# Tuning a minibinder for Cys-tRNA(Pro)/Cys-tRNA(Cys) deacylase

The target was Cys-tRNA(Pro)/Cys-tRNA(Cys) deacylase, an editing enzyme that removes cysteine from charged tRNAs. The site on it consisted mainly of a short helical stretch and the neighboring loops.

Target sequence: MKKTNAMRILDSKKIAYDEIEYDTSKGISGVDVAISTGENPANVYKTLVTYSKDKEYFVFVVPVGCELDLKKAANVAKTKKIDMLPQKELLNLTGYVHGGCSPIGMKKLFKTFIDISAKGKEYIFVSGGKVGLQVKINPDDILKVTNVKYEDIVK

The starting minibinder, 93 residues long: SLERKQKIMRKKFEKFFDEQEDLDKKEFEGSKEKLLEILDASMAENQDDPEEAEKQYVEAAENNLNLSEENMKAVRKFGKVVAKEMKKLLKNQ

Modelled complex:
Amino acid sequence: MKKTNAMRILDSKKIAYDEIEYDTSKGISGVDVAISTGENPANVYKTLVTYSKDKEYFVFVVPVGCELDLKKAANVAKTKKIDMLPQKELLNLTGYVHGGCSPIGMKKLFKTFIDISAKGKEYIFVSGGKVGLQVKINPDDILKVTNVKYEDIVK
Amino acid sequence: SLERKQKIMRKKFEKFFDEQEDLDKKEFEGSKEKLLEILDASMAENQDDPEEAEKQYVEAAENNLNLSEENMKAVRKFGKVVAKEMKKLLKNQ
């Protein structure tokens, strides 16, 4: 398998991670991914891209079973209002498609927030930057490769 | 409009891939929505540059999907259709 941009960044920083390939035939939603991998959904995180009216972009990493709280998200991002990025804009902005969006290795470095639920966990699973690929990684190591903080951001 | 051009190209996509004999059709059906997402994005980013639209379409598919060699060959062939059809659409402006 070709290395993704996420994996190349992790390798360049000598950060340990495991690659998890999963079958996409039954769907690619975050819950579908947890089912396909056999992992506890509480340890599987989805990456959500948002924007403000000033064309600032913010990345939120939340458990696949949770919903991003847009009011909490706007507050931690220090902006008045945040909306979900339209799916059609994701590829050109981040370099990733829906269902393959990693918080690691986007085209630009965006302010990123990981839900507080990940803090203290030995590992979480996030997209590896390709549909059908996850990485098992210590969430503190994501802080080493992107502009990220732990915050309370779920409903 | 971009939406009209994207609609035209999606019809070309459907016809092209329906006609491919060496395609792994199960894999293709599982990837079709993502390929269409990539197609729309590549055209939107490169409205006046058919060659760059082709390049980005093929590269994004290769980078974001784990397609078999047989299906990736078909994707590259359709990339040439993207450039050709976009050139035609620009001439008719």

In the starting model, the binder's second and third helices and an adjoining loop faced the target. They met Q87, L91 and N92 in the target's helical stretch, along with its loop residues K2, G95, V97, H98 and V131.

All structures and binding changes here were computed predictions, with no lab measurements behind them. Each step made one mutation in the baseline, the best design up to that point.

## Step 1: A60->N

A60->N, in the binder's third helix, was predicted to be helpful and became part of the baseline. Alanine had rested against target L91, and asparagine did the same. The larger side chain may have fitted the leucine more closely, but no new contact appeared to explain the gain.

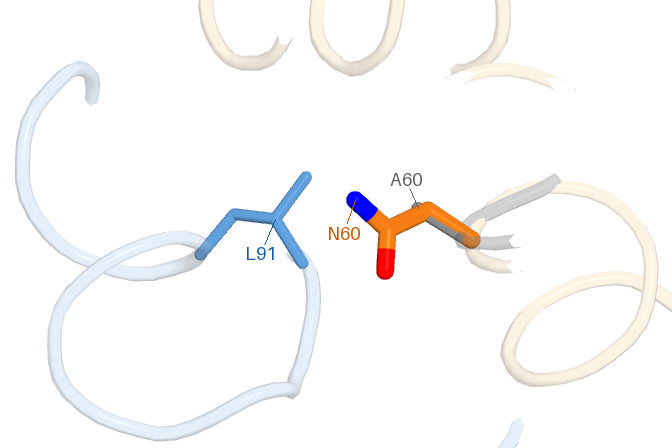
A60->N beside target L91, with the old side chain in gray, the new one in orange and the target residue in blue. Here and below, any dashes link polar atoms that lie close in one sampled model; a bond that most other predictions lack is treated as absent in the text.

## Step 2: E37->L

Predicted affinity fell sharply with E37->L in the second helix. Glutamate had formed a hydrogen bond to the backbone of target H98, and with leucine the binder could no longer be placed reliably. A hydrocarbon side chain cannot make that bond, which probably contributed. E37 stayed.

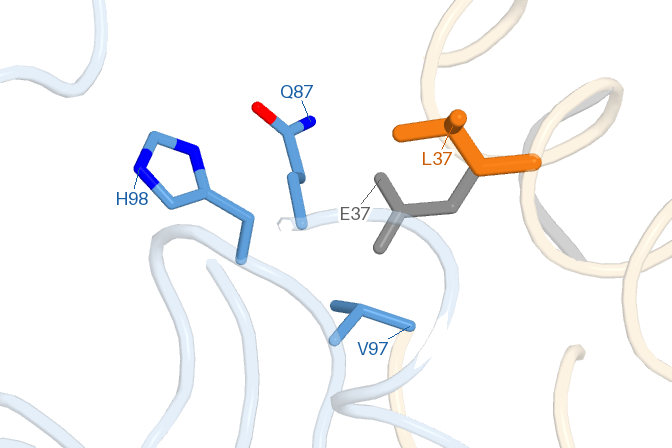
E37->L laid onto the baseline's pose, with target Q87, V97 and H98.

## Step 3: E70->Q

E70->Q, in the fourth helix, raised predicted affinity and was carried forward alongside A60->N. Neither side chain made lasting contact with the target. The mutation removed a negative charge at nearly constant size, but the contacts did not reveal why that helped.

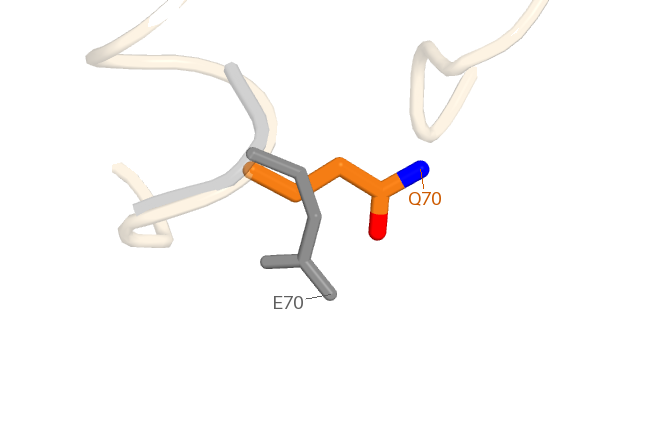
E70->Q, with no target residue close enough to draw.

## Step 4: N63->D

With N63->D in the third helix, predicted affinity was lower. Asparagine had only brushed target K2, T4, G129 and K130, whereas aspartate formed a salt bridge with K2. That change offered no clear reason for the drop, although salt bridges often yield little because both charges must shed water to pair. The mutation was discarded.

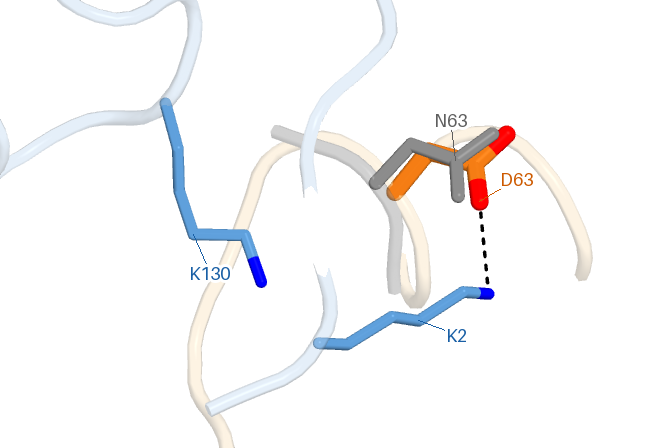
N63->D with target K2 and K130.

## Step 5: A41->M

A41->M, in the second helix, was predicted to be very harmful. Alanine had sat against target L91 while its backbone hydrogen-bonded to target N92. Such a close approach probably left too little room for methionine, and the variant had no dependable binding arrangement. The baseline kept alanine.

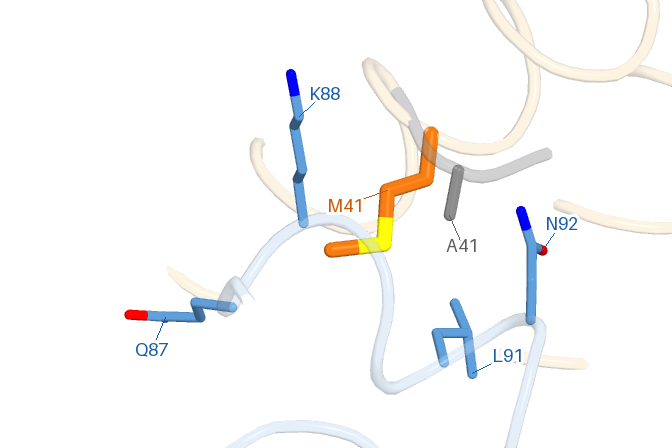
A41->M among target Q87, K88, L91 and N92.

## Step 6: E37->N

Back in the second helix, E37->N sent predicted affinity far lower and was rejected. In this baseline, glutamate lay against target V97 and bonded to the backbone of H98; with asparagine, the binder's placement became uncertain. Asparagine is polar but shorter and uncharged, suggesting that the position needed glutamate's reach, its charge or both.

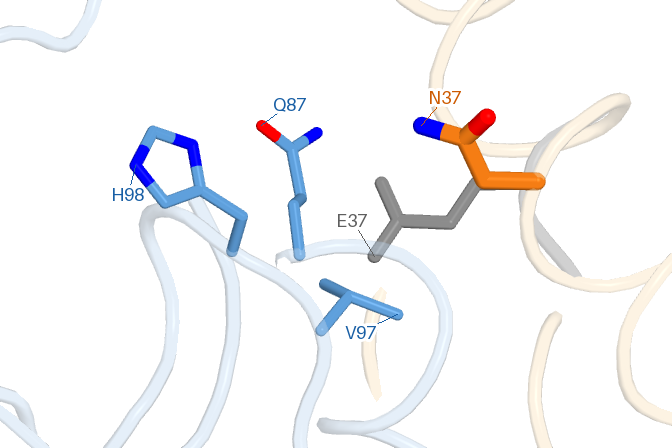
E37->N superimposed on the baseline's pose, near target Q87, V97 and H98.

## Step 7: L65->E

Predicted affinity fell steeply with L65->E, in the loop after the binder's third helix. Leucine had made a hydrophobic contact with target V131, while the variant gave no convincing complex. A charged carboxylate was probably a poor partner for the nonpolar valine. Leucine remained.

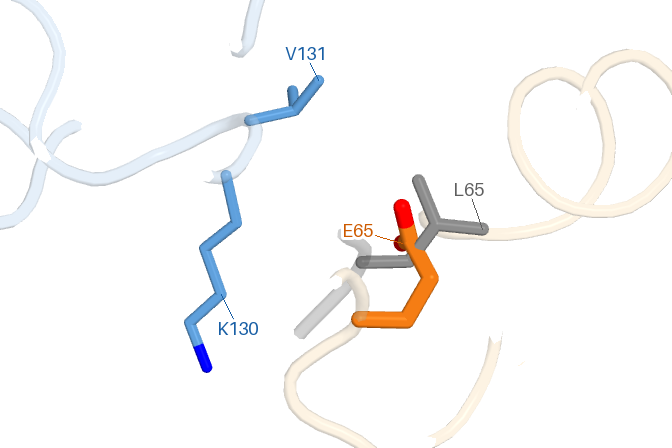
L65->E next to target K130 and V131.

## Step 8: N64->S

N64->S, in the third helix, was predicted to be strongly harmful and was dropped. Asparagine had hydrogen-bonded to the backbone of target G95 and V97, nestled against Y96 and V97, and shared a backbone-to-backbone hydrogen bond with target V131. Serine left the binder without a reliable position, perhaps because it was too small to fill the space between these target loops.

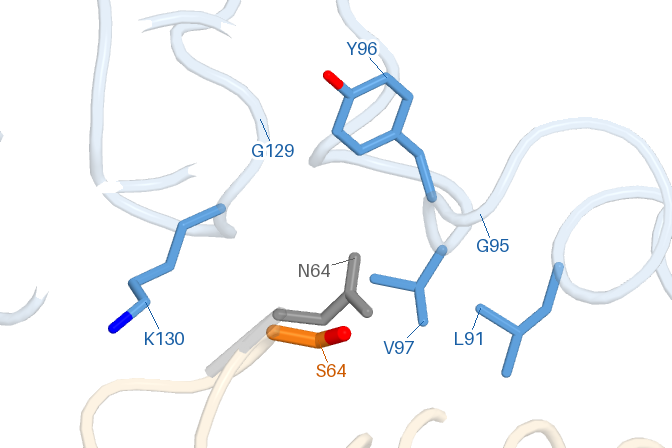
N64->S with target L91, G95, Y96, V97, G129 and K130.

## Step 9: L65->F

The loop mutation L65->F gave much lower predicted affinity. Where leucine had leaned on target V131, phenylalanine produced no trustworthy bound structure. Hydrophobicity alone was apparently insufficient, and the broad, rigid ring may have been a poor fit. The baseline was unchanged.

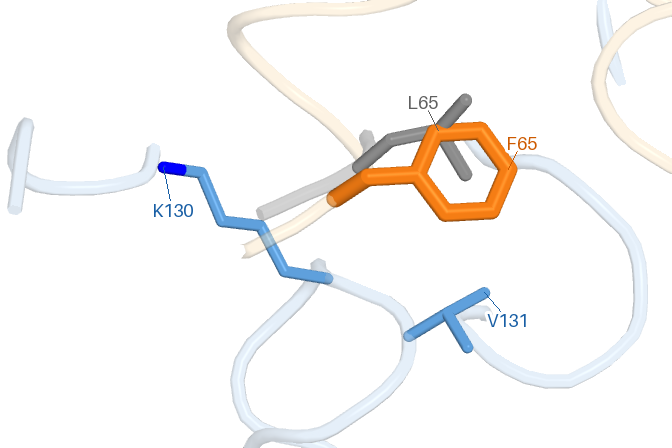
L65->F beside target K130 and V131.

## Step 10: K34->N

Predicted affinity rose sharply with K34->N in the second helix, and the mutation joined the baseline. Lysine had touched target V97 and hydrogen-bonded to the backbone of H98. Asparagine kept a bond to that backbone but gave up the V97 contact.

Elsewhere, binder E45 gained a hydrogen bond to target N92, while binder N64 lost its bonds to the backbone of target G95 and V97. A short, neutral amide may have suited the H98 loop better than a long, flexible lysine, though the wider rearrangement could also have mattered.

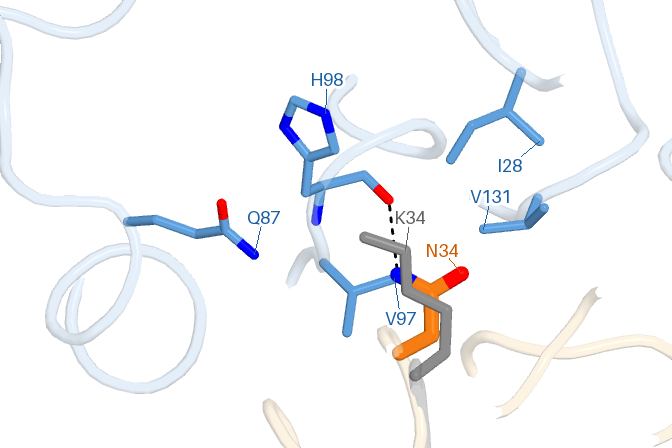
K34->N with target I28, Q87, V97, H98 and V131.

## Step 11: A44->K

A44->K, further along the second helix, was predicted to be highly harmful. Both side chains merely grazed target N92, so the contact changes lay elsewhere. Binder N34 picked up target V97, but binder E37 lost both its V97 contact and its H98 backbone bond, and binder A41 parted from target L91. Lysine's bulk or charge may have shifted the helix. Alanine was retained.

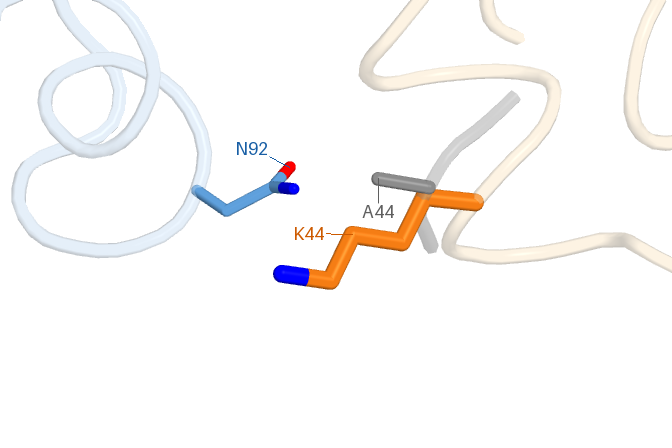
A44->K near target N92.

## Step 12: N63->D

Tried again on the newer baseline, N63->D was predicted to be harmless, with about the same outcome as leaving it alone. Aspartate once more formed a salt bridge with target K2, replacing faint contacts with target K2, G129 and K130. It was not adopted. The only sequence difference from step 4 was K34->N, so the mutation's effect appeared to depend on its background.

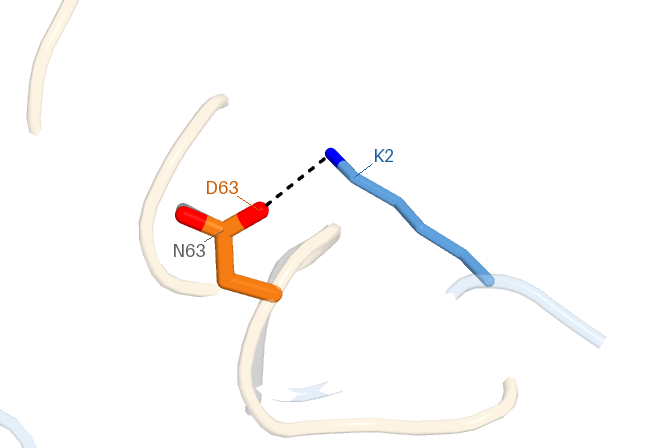
N63->D beside target K2.

## Step 13: E45->H

Predicted affinity fell with E45->H in the second helix. Histidine still lay against target N92 but lacked glutamate's hydrogen bond to it. A flexible carboxylate was probably better placed than a ring to make that bond, and the baseline kept E45.

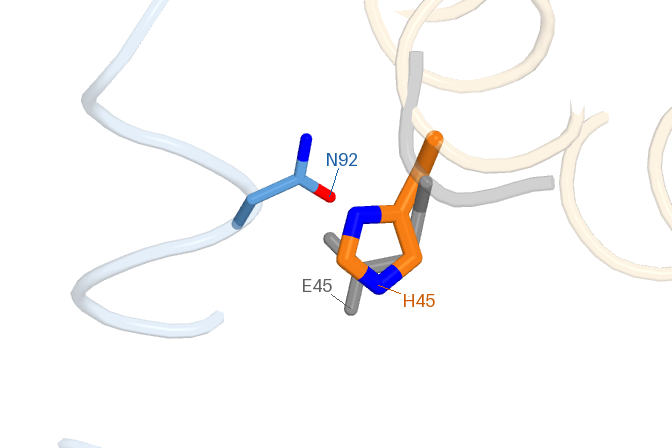
E45->H with target N92.

## Step 14: E37->Q

E37->Q left predicted affinity far lower and was set aside. Glutamate had contacted target V97 and H98 and bonded to the H98 backbone; glutamine rested against target K88 instead. Binder N34 gained a contact with target V97, but binder A41 lost its hold on target L91 and N92.

Glutamine has nearly the same reach as glutamate, so this pointed to the charged carboxylate, a strong hydrogen bond acceptor, as the important feature.

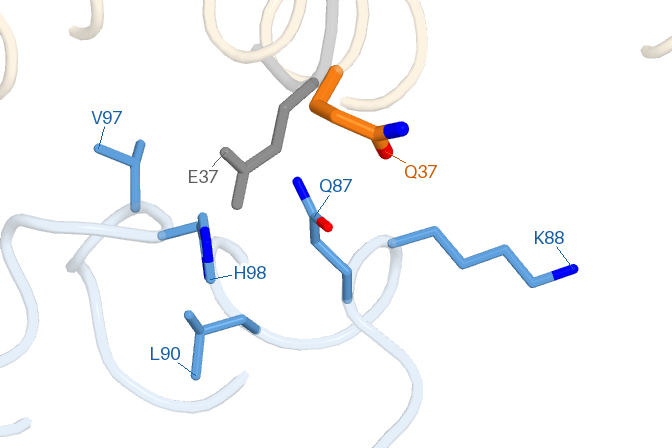
E37->Q among target Q87, K88, L90, V97 and H98.

## Step 15: N64->I

In the third helix, N64->I was predicted to be severely harmful. Asparagine had still touched target V97 and shared a backbone hydrogen bond with V131, whereas isoleucine gave no well-defined complex. Its branched, nonpolar side chain may have crowded the target's loops or left their backbone groups without a polar neighbor. N64 stayed.

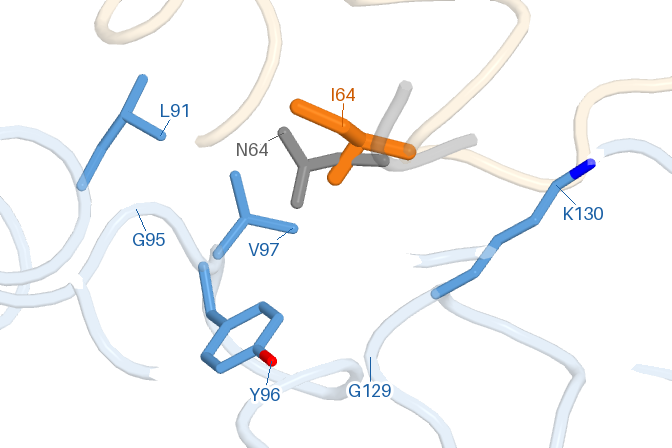
N64->I with target L91, G95, Y96, V97, G129 and K130.

## What this target wants from a binder

The best design combined K34->N, A60->N and E70->Q. Its interface was modelled with confidence, and its predicted affinity was far higher than the starting design's.

Final sequence: SLERKQKIMRKKFEKFFDEQEDLDKKEFEGSKENLLEILDASMAENQDDPEEAEKQYVENAENNLNLSEQNMKAVRKFGKVVAKEMKKLLKNQ

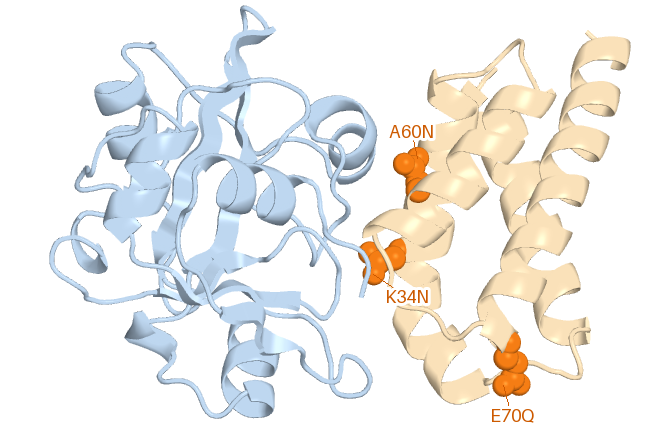
The final complex, with the target in pale blue, the binder in pale orange and the mutated side chains as orange spheres.

The predictions favored polar partners for the backbone of target H98: asparagine over lysine at binder position 34, and glutamate at 37, where all three replacements fared much worse. Along the same helix, they preferred small alanines at 41 and 44, and a glutamate at 45 that hydrogen-bonded to target N92. Binder I38 covered target L91 and V97, though it was never varied.

On the third helix and its loop, the predictions favored asparagine at 60 against target L91, asparagine at 64 against target V97, and leucine at 65 against target V131. Away from the interface, glutamine was preferred at 70, for reasons that stayed unclear.

They argued against removing the carboxylate at 37 or 45, putting long side chains at 41 or 44, using serine or isoleucine at 64, and placing an acid or an aromatic ring at 65. A salt bridge from position 63 to target K2 brought no predicted gain on either baseline.